# Editing a nanobody against an Fe-S metabolism associated protein

The target is an Fe-S metabolism associated domain-containing protein.

Target sequence: MGGMTDQPAPMPVLADLQEEYEFLDADDRYRLLIDLGRGLEDMPDALKTDTTLVRGCSAAVWVYPTVLDDGRLHFLADSNAAITKGIIALVLLTVQDRAPAEIGATDIEGALAPFDLKNQLSSNRTQGIPNMIALIRETAARYA

Starting nanobody, numbered sequentially along the chain: EVQLVESGGGLVQAGGSLRLSCVASGITISNDILAWYRQPPGNERDWVATIDDDRTRYADSVKGRFTVSRDNAKNTLYLQMNSLEPEDTATYYCWDLDEDIWGQGTLVTVSS

This is the structural model for those sequences.
């Protein structure tokens, strides 16, 4: 029985987000990405280190894996640029709270392709995405 | 403190021109995605123009009349508005999409 006190905040579903994004003009796409980034889970400053820093990104990007009780991975991530937080949020929607083997089998690039990020954003915003994906896959391989 | 401050608004006759400025302090905007928005009286905030690196984009209603630019040495975003029409009457805001901050706005009133 659903009550007012037990309802969690809505989490975006990647497919629903893709459906919305597909019909937005370029400006509304920027706003959607910014709003998505505002929803990122807070990352404690203590976790933002040289070790958690993703290389090759023009803005600072940090990613830190945690392991849930059942072995699924839960990533904390942040950036110092709001639009980049939106990109991070999109990437995390493809892999968050999944078992390491599931993450390893996920076509992350294919899931992101409908968002057309390279046409939406300049190259210095998107050139770090492959490194972020590689880090996530490497992390999943280590926990498998 | 980080802030964006718009200026250059005022009362102008239709057909006239204005140049708006958005001066940033506490941040460097040279590599940021920046935009101008406007809010006509009693209406929602509408997109006007965006600059991302050297790429500029404009709303259809302002194409050919407005030009967005930035001067990195002055840490300032500009909007050159020509051939102003009464429907351009609005409060104009700048938005830094990287920092996710807005200015307080500058009022433009275009009289017929």
């Amino acid at each position: 029985m659903g009550g007012m006190t037990d309802q969690p905040a809505p989490m975006p579903v990647l497919a629903d987000l893709q459906e919305e994004y597909e019909f937005l003009d370029a400006d509304d796409r920027y706003r959607l990405l910014i709003d998505l980034g505002r929803g990122l889970e807070d990352m404690p400053d203590a976790l933002k280190t040289d070790t958690t820093l993703v290389r090759g990104c023009s803005a600072a990007v940090w990613v830190y894996p945690t392991v849930l009780d059942d072995g699924r991975l839960h990533f904390l991530a942040d950036s110092n640029a709001a639009i980049t937080k939106g990109i991070i949020a999109l990437v995390l929607l493809t892999v968050q709270d999944r078992a390491p083997a599931e993450i390893g089998a996920t076509d992350i690039e294919g899931a992101l392709a409908p968002f057309d990020l390279k046409n939406q954003l300049s190259s210095n915003r998107t050139q770090g995405i492959p490194n972020m994906i590689a880090l996530i896959r490497e992390t999943a391989a280590r926990y498998a | 403190e980080v802030q964006l401050v718009e200026s250059g608004g005022g009362l102008v006759q239709a057909g006239g021109s204005l140049r708006l400025s958005c001066v940033a302090s506490g941040i460097t905007i040279s590599n940021d995605i920046l935009a101008w928005y406007r809010q006509p009286p009693g209406n929602e905030r509408d997109w006007v123009a965006t600059i991302d690196d050297d790429r500029t984009r404009y709303a259809d209603s302002v194409k050919g009349r407005f030009t967005v630019s930035r001067d990195n040495a002055k840490n300032t975003l500009y909007l050159q508005m020509n051939s102003l029409e009464p429907e351009d009457t609005a409060t104009y805001y700048c938005w830094d999409l990287d920092e996710d901050i807005w200015g307080q706005g500058t009022l433009v009133t275009v009289s017929s």

All structures and binding effects here are model predictions, so experiments might show something different.

1. The starting nanobody, the first parent, receives D52Q and D100Q. In CDR2, D52 hydrogen-bonds to the side chain and backbone of target S122; in CDR3, D100 forms a salt bridge with target R38. Predicted binding deteriorates sharply, and the parent stays. The variant has no reliable placement on the target. Losing two negative charges may be costly at an arginine-bearing site.

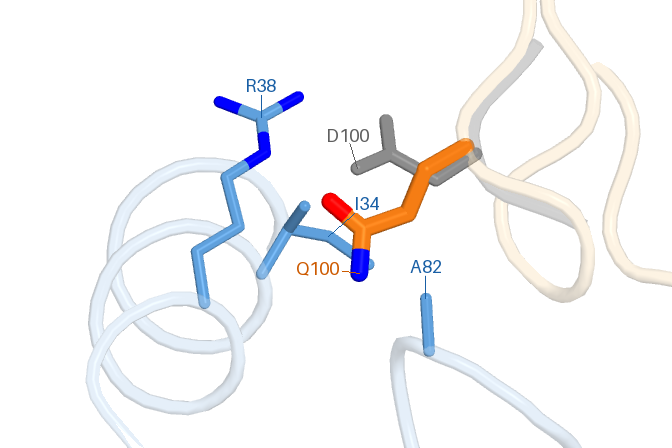
D100Q is overlaid on the parent's pose, with the old side chain gray, the new one orange, and target I34, R38 and A82 blue. Throughout, dashed lines are the polar contacts of just the one model drawn; the text goes by what most predictions agree on, which may be fewer bonds.

2. The edits are D32S and R57E. Binder D32 in CDR1 grazes target R125, and R57 in CDR2 rests against target A26. In the modelled complex, the variant binds less favorably than the parent and is set aside. Its position is uncertain, but an acid at 57 might be repelled by target D25 and D27.

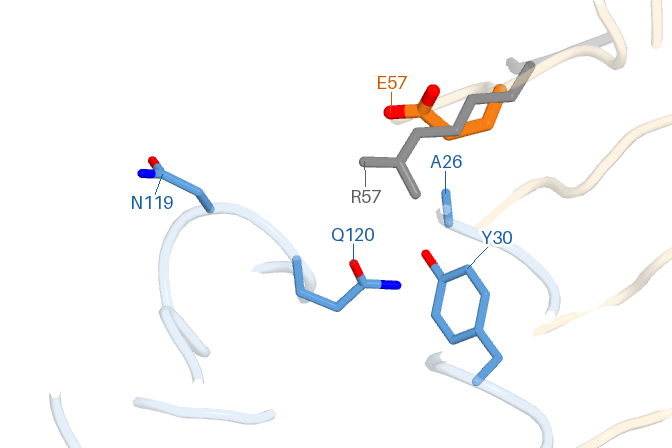
R57E is shown with target A26, Y30, N119 and Q120.

3. This trial combines D32E, D52H, R55K and R57N. Binder R55 hydrogen-bonds to the backbone of target N119, while the other three meet target R125, S122 and A26. The prediction suggests that these edits leave affinity much lower, and none is kept. No dependable contacts emerge, though histidine may be too bulky to reproduce the bonds of binder D52.

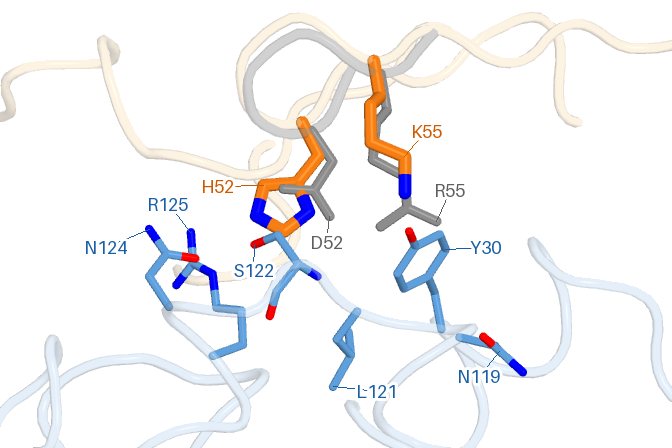
D52H and R55K are overlaid on the parent's pose near target N119, S122 and R125.

4. The parent receives I33T, T50S, R55Q and R57S. Binder I33 and T50 both lie against target Y30, with I33 also touching target R125, and the two arginines reach target N119 and A26. The model predicts severely impaired binding, so the parent stands. The complex is poorly defined. All four side chains shrink, which could leave the target's Y30 ring less well covered.

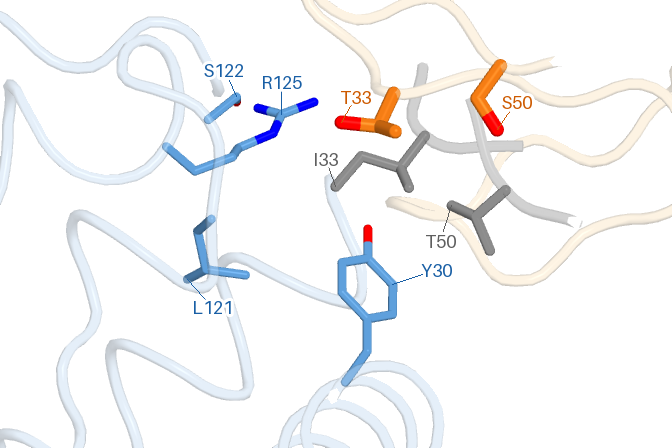
I33T and T50S appear with target Y30, L121, S122 and R125.

5. Next come D32N, R55Y, D98Y and D100N. Binder D98 touches target A81, shares a backbone hydrogen bond with target A82 and pairs with target R125; the others meet target R125, N119 and R38. Computed binding deteriorates greatly, and the edits are dropped. No clear binding mode appears. Removing three acids plausibly spoils the charge match with the target's arginines.

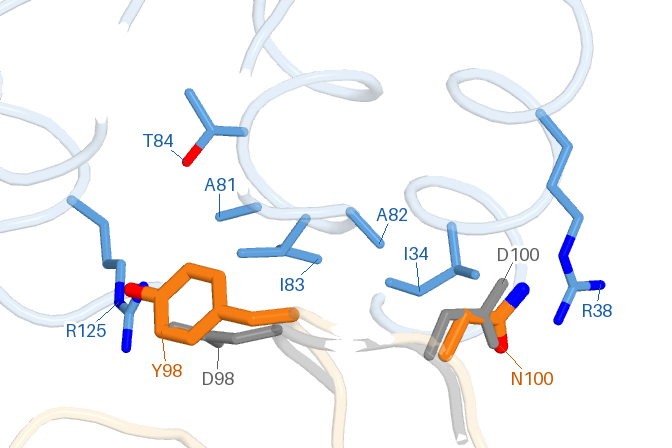
D98Y and D100N are overlaid on the parent's pose beside target R38, A82 and R125.

6. R55K and R57Y replace the CDR2 arginines that contact target N119 and A26. In the modelled complex, the variant binds far more favorably and becomes the parent. Binder K55 lies along target L121 and S122. Binder Y57 fits against target A26, Y30 and Q120 and hydrogen-bonds to the target backbone at N119 and Q120. Binder D52 also gains a bond to target Y30, although a few packing contacts elsewhere disappear. A ring with a polar tip seems suited to bridging these two target segments, but neither edit is tested alone.

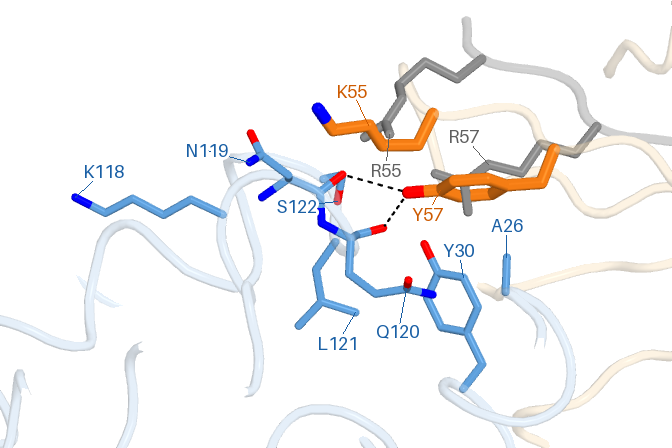
R55K and R57Y are shown with target A26, Y30 and N119 to S122.

7. The new parent receives D32E, D52T, K55M and Y57H. Binder D32 still grazes target R125, while D52 now bonds to target Y30 and S122 and forms a salt bridge with that arginine. Binder K55 and Y57 make the contacts just described. Predicted affinity appears to fall steeply, and the parent is retained. The variant cannot be placed reliably. Threonine cannot supply the salt bridge, which is one possible cause among four edits.

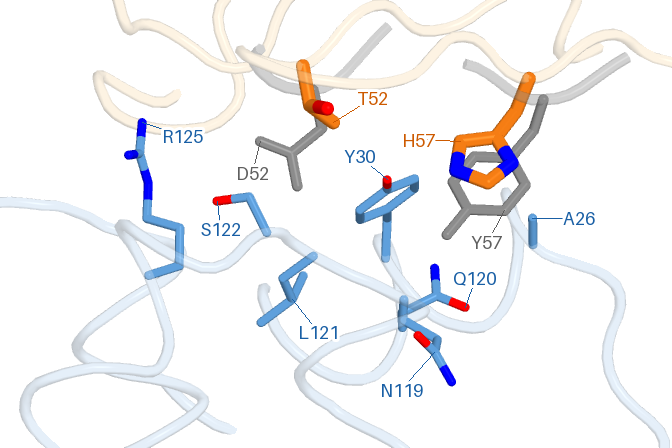
Y57H and D52T appear with target Y30, Q120, S122 and R125.

8. D52E lengthens the acid held by target Y30, S122 and R125, and Y57L replaces the ring against target A26, Y30 and Q120. The model returns greatly impaired binding, and both edits are discarded. The geometry is unresolved, but glutamate may overshoot its partners, and leucine's side chain cannot hydrogen-bond.

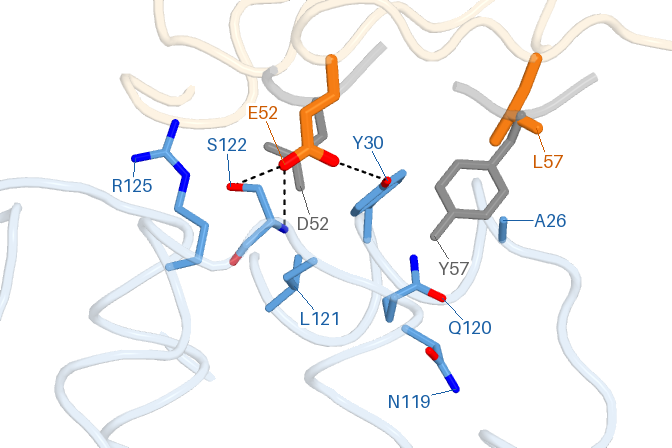
D52E and Y57L are shown with target A26, Y30, S122 and R125.

9. Here Y57L is paired with K55D, which reverses the charge of a residue lying on target L121 and S122. Predicted binding deteriorates heavily, leaving the parent in place. No trustworthy pose results. Both leucine variants fare poorly, consistent with a need for the ring, although a short acid at 55 may also cover target L121 badly.

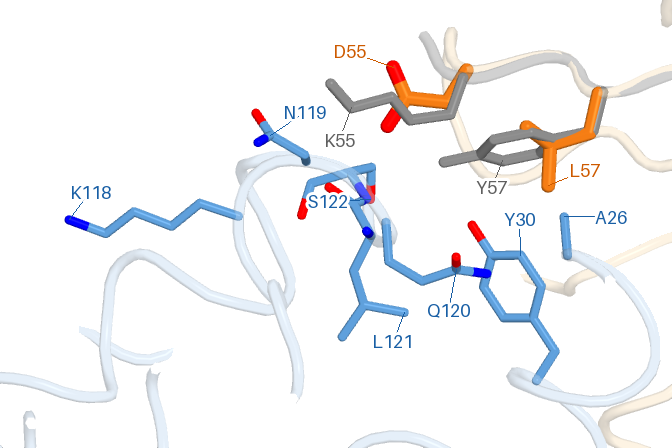
Y57L and K55D are overlaid on the parent's pose near target Y30, Q120, L121 and S122.

10. A35K and D53K introduce two lysines. Binder A35 has no lasting target contact, and D53 leans on target S122. The modelled variant binds far less favorably than the parent and is not kept. Its placement is unclear. Lysine at 53 might repel target R125, while lysine at 35 might crowd the binder's own residues.

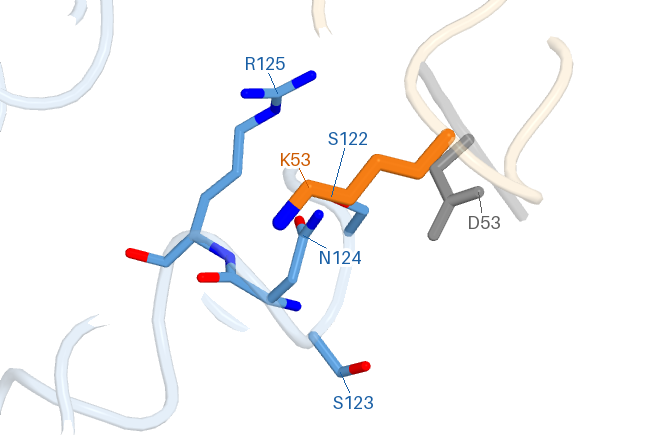
D53K is overlaid on the parent's pose beside target S122 to R125.

11. T50P changes a residue touching target Y30, and K55E changes the one along target L121 and S122. It would seem from the model that affinity ends up much lower, so the parent continues. There are no reliable contacts to inspect. Proline could distort the strand leading into CDR2, and an acid at 55 again accompanies a loss.

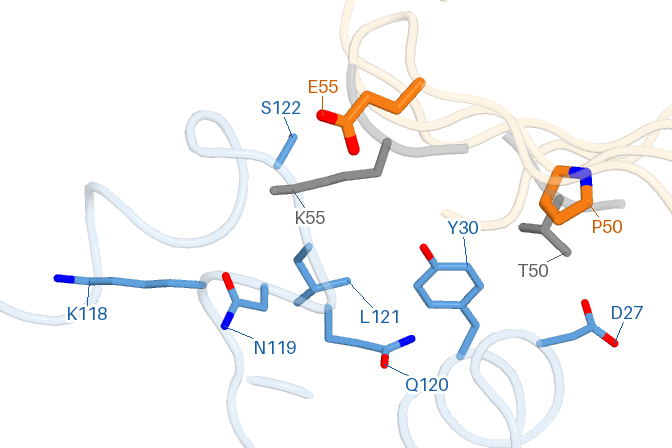
K55E and T50P appear with target Y30, L121 and S122.

12. The edits are K55M, Y57H, Y58D and D100G. Binder K55 contacts target L121 and S122, and Y57 spans target A26, Y30, N119 and Q120. Binder Y58 has no persistent partner, and D100 by now only brushes target R38. The model predicts improved binding, and all four edits pass into the parent. Binder M55 stretches along target N119 to S122. Binder H57 keeps the ring's packing and bonds to target Y30 and the backbone of target Q120, while D53 gains a bond to target N124. Since binder D58 and G100 make no sustained contact, the flexible methionine and polar ring are the likelier contributors. Both also occur in trial 7, which points to D52T or D32E as the trouble there.

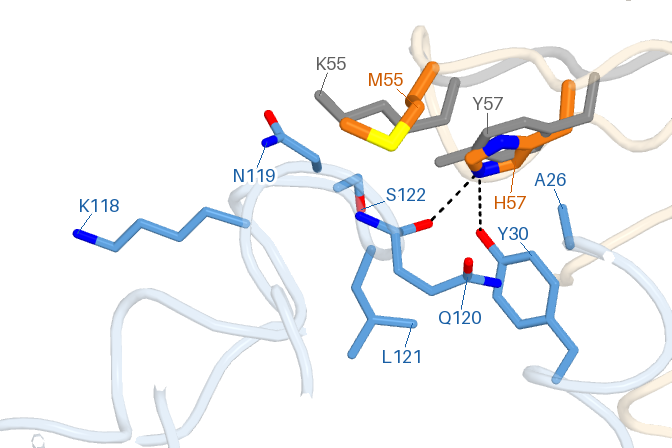
Y57H and K55M are shown with target A26, Y30 and N119 to S122.

13. This parent receives N31A and D52N. The backbone of binder N31 bonds to target R125, and D52 engages target Y30, L121, S122 and R125. Computed binding deteriorates sharply, and neither edit survives. The variant lacks a well-defined pose. Alanine can still make a backbone bond, and asparagine nearly matches aspartate in shape, so the lost charge at 52 is the main suspect.

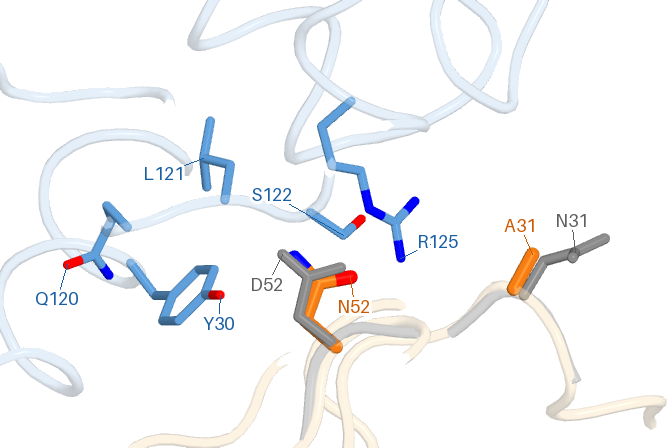
D52N and N31A are overlaid on the parent's pose near target Y30, S122 and R125.

14. N31Q alters the same backbone partner of target R125, and W95Q replaces a CDR3 tryptophan that only skims target R31. In the modelled complex, the variant binds more favorably and becomes the parent. Binder Q31 keeps the backbone bond, and Q95 hydrogen-bonds to target R31. Binder D53 adds a bond to target S122, while I33 loses its packing with target R125, D52 with target L121, and L97 with target Y30. An amide may suit the arginine better than a loosely engaged ring does, although the two edits cannot be separated.

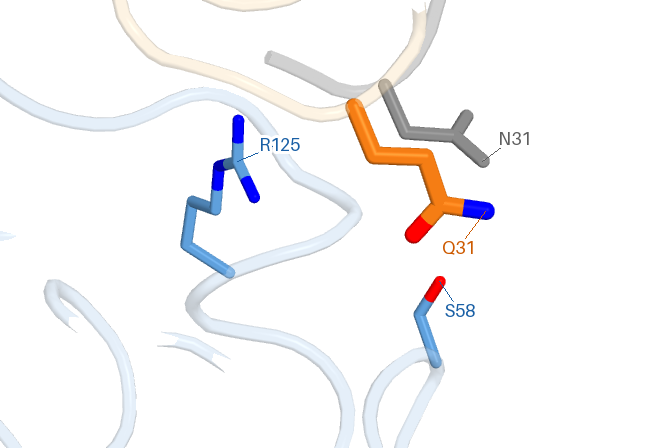
N31Q appears with target S58 and R125.

15. The trial combines Q31A, D32E, I33Y and L97F. Binder Q31 and D32 adjoin target R125, I33 sits against target Y30 and I83, and L97 meets target I34. The edits appear to leave predicted affinity far lower and are abandoned. No convincing complex forms in the model, perhaps because aromatic rings are too large for these hydrophobic spaces.

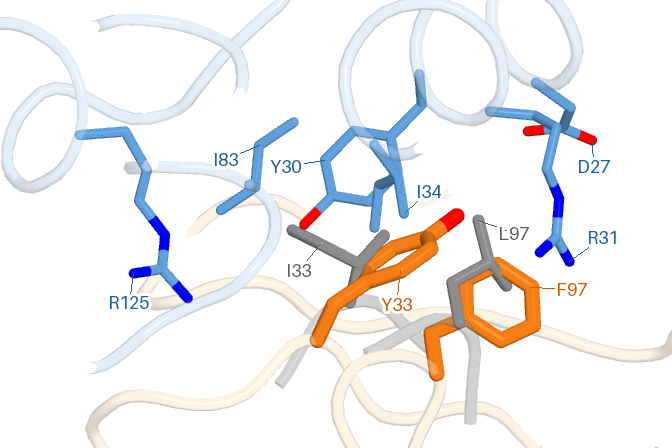
L97F and I33Y are shown with target Y30, I34, I83 and R125.

16. D52N and D53W replace adjacent acids. Binder D52 bonds to target Y30, S122 and R125, and D53 to target S122 and N124. The model indicates severely impaired binding, so the parent remains. The new contacts are uncertain, but neutralizing both positions and adding bulk probably disrupts this polar network.

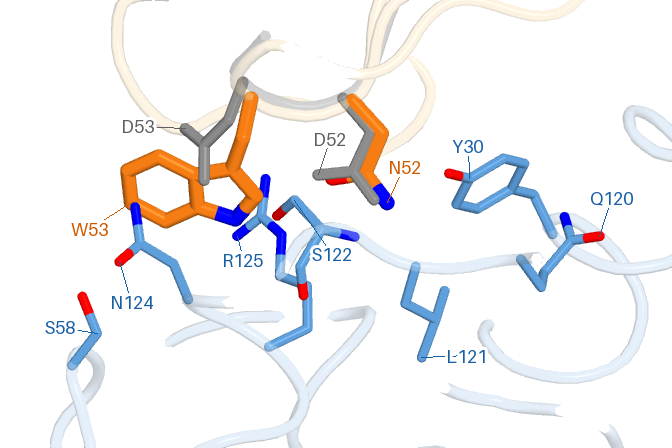
D52N and D53W are overlaid on the parent's pose beside target Y30, S122, N124 and R125.

17. T50W enlarges the residue against target Y30, and D53Y replaces the acid bonded to target S122 and N124. Predicted binding deteriorates greatly, and the parent is kept. Binder W50 does contact target Y30 and bond to target D27, and Y53 lies against target S122, N124 and R125. However, the hydrogen bonds at 53 vanish, binder D52 loses packing with target Y30 and S122, and D98 loses it with target A82. The large rings seem to gain contacts by displacing more useful ones.

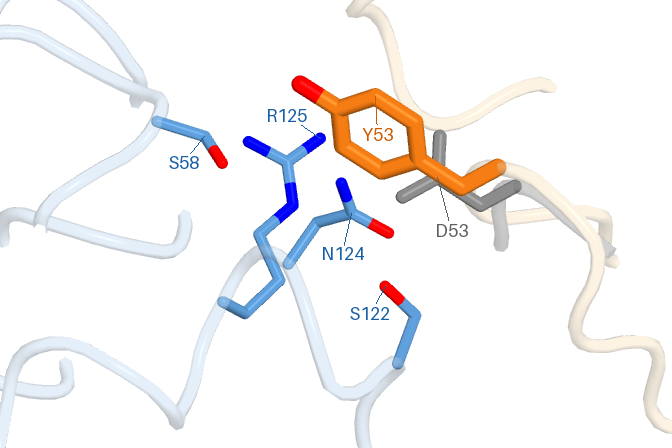
D53Y appears with target S58, S122, N124 and R125.

18. D52E and D53E each add a methylene to the acids that engage target Y30, S122, N124 and R125. The modelled variant binds far less favorably than the parent and is set aside. It has no dependable pose. Since charge is unchanged, side-chain length probably matters at one or both positions.

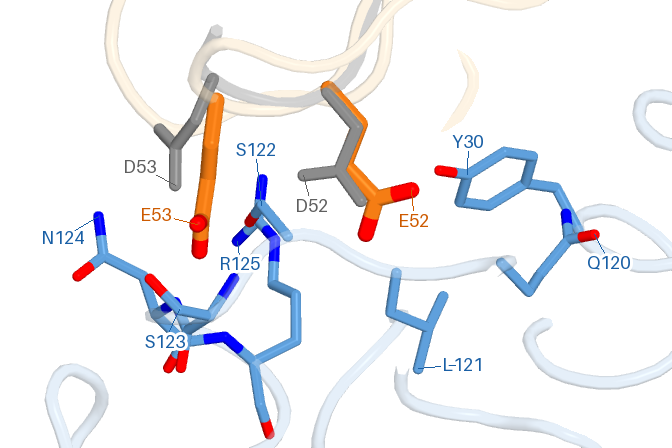
D52E and D53E are overlaid on the parent's pose near target Y30, S122, N124 and R125.

The best design is the variant from trial 14. It carries N31Q, R55M, R57H, Y58D, W95Q and D100G and is predicted to bind far better than the starting nanobody, with a confidently modelled interface.

Final sequence: EVQLVESGGGLVQAGGSLRLSCVASGITISQDILAWYRQPPGNERDWVATIDDDMTHDADSVKGRFTVSRDNAKNTLYLQMNSLEPEDTATYYCQDLDEGIWGQGTLVTVSS

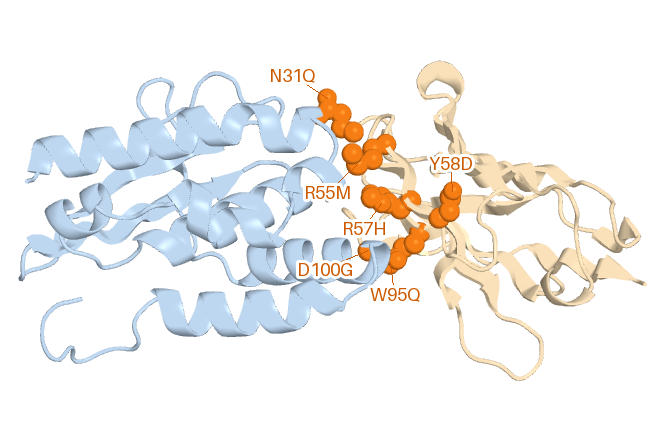
The whole final complex shows the target in pale blue and the binder in pale orange, with side chains that differ from the start as orange spheres.

The predictions favor a binder whose CDR2 joins target Y30 to the target stretch from N119 to R125. Aspartate at binder position 52 appears central: every variant that replaces it fares far worse, though always alongside other edits. Aspartate at 53 extends the network to target N124. Position 57 does best with a hydrogen-bonding ring, tyrosine or histidine, accompanied at 55 by a long, flexible methionine or lysine.

Around this core, the favored design keeps modest side chains at binder I33, T50 and L97 against target Y30, I83 and I34. Binder Y37 and W47 cover target D25 to D27, and Y37 and Q95 offer polar groups to target R31. The backbone of binder 31 holds target R125, and D98 rests on target A82, whereas the acid at binder 100 appears dispensable in the later designs. The predictions argue against neutralizing or lengthening the binder's aspartates at 52 and 53, placing acids at 55 or 57, using leucine at 57, and crowding 33, 50, 53 or 97 with aromatic rings.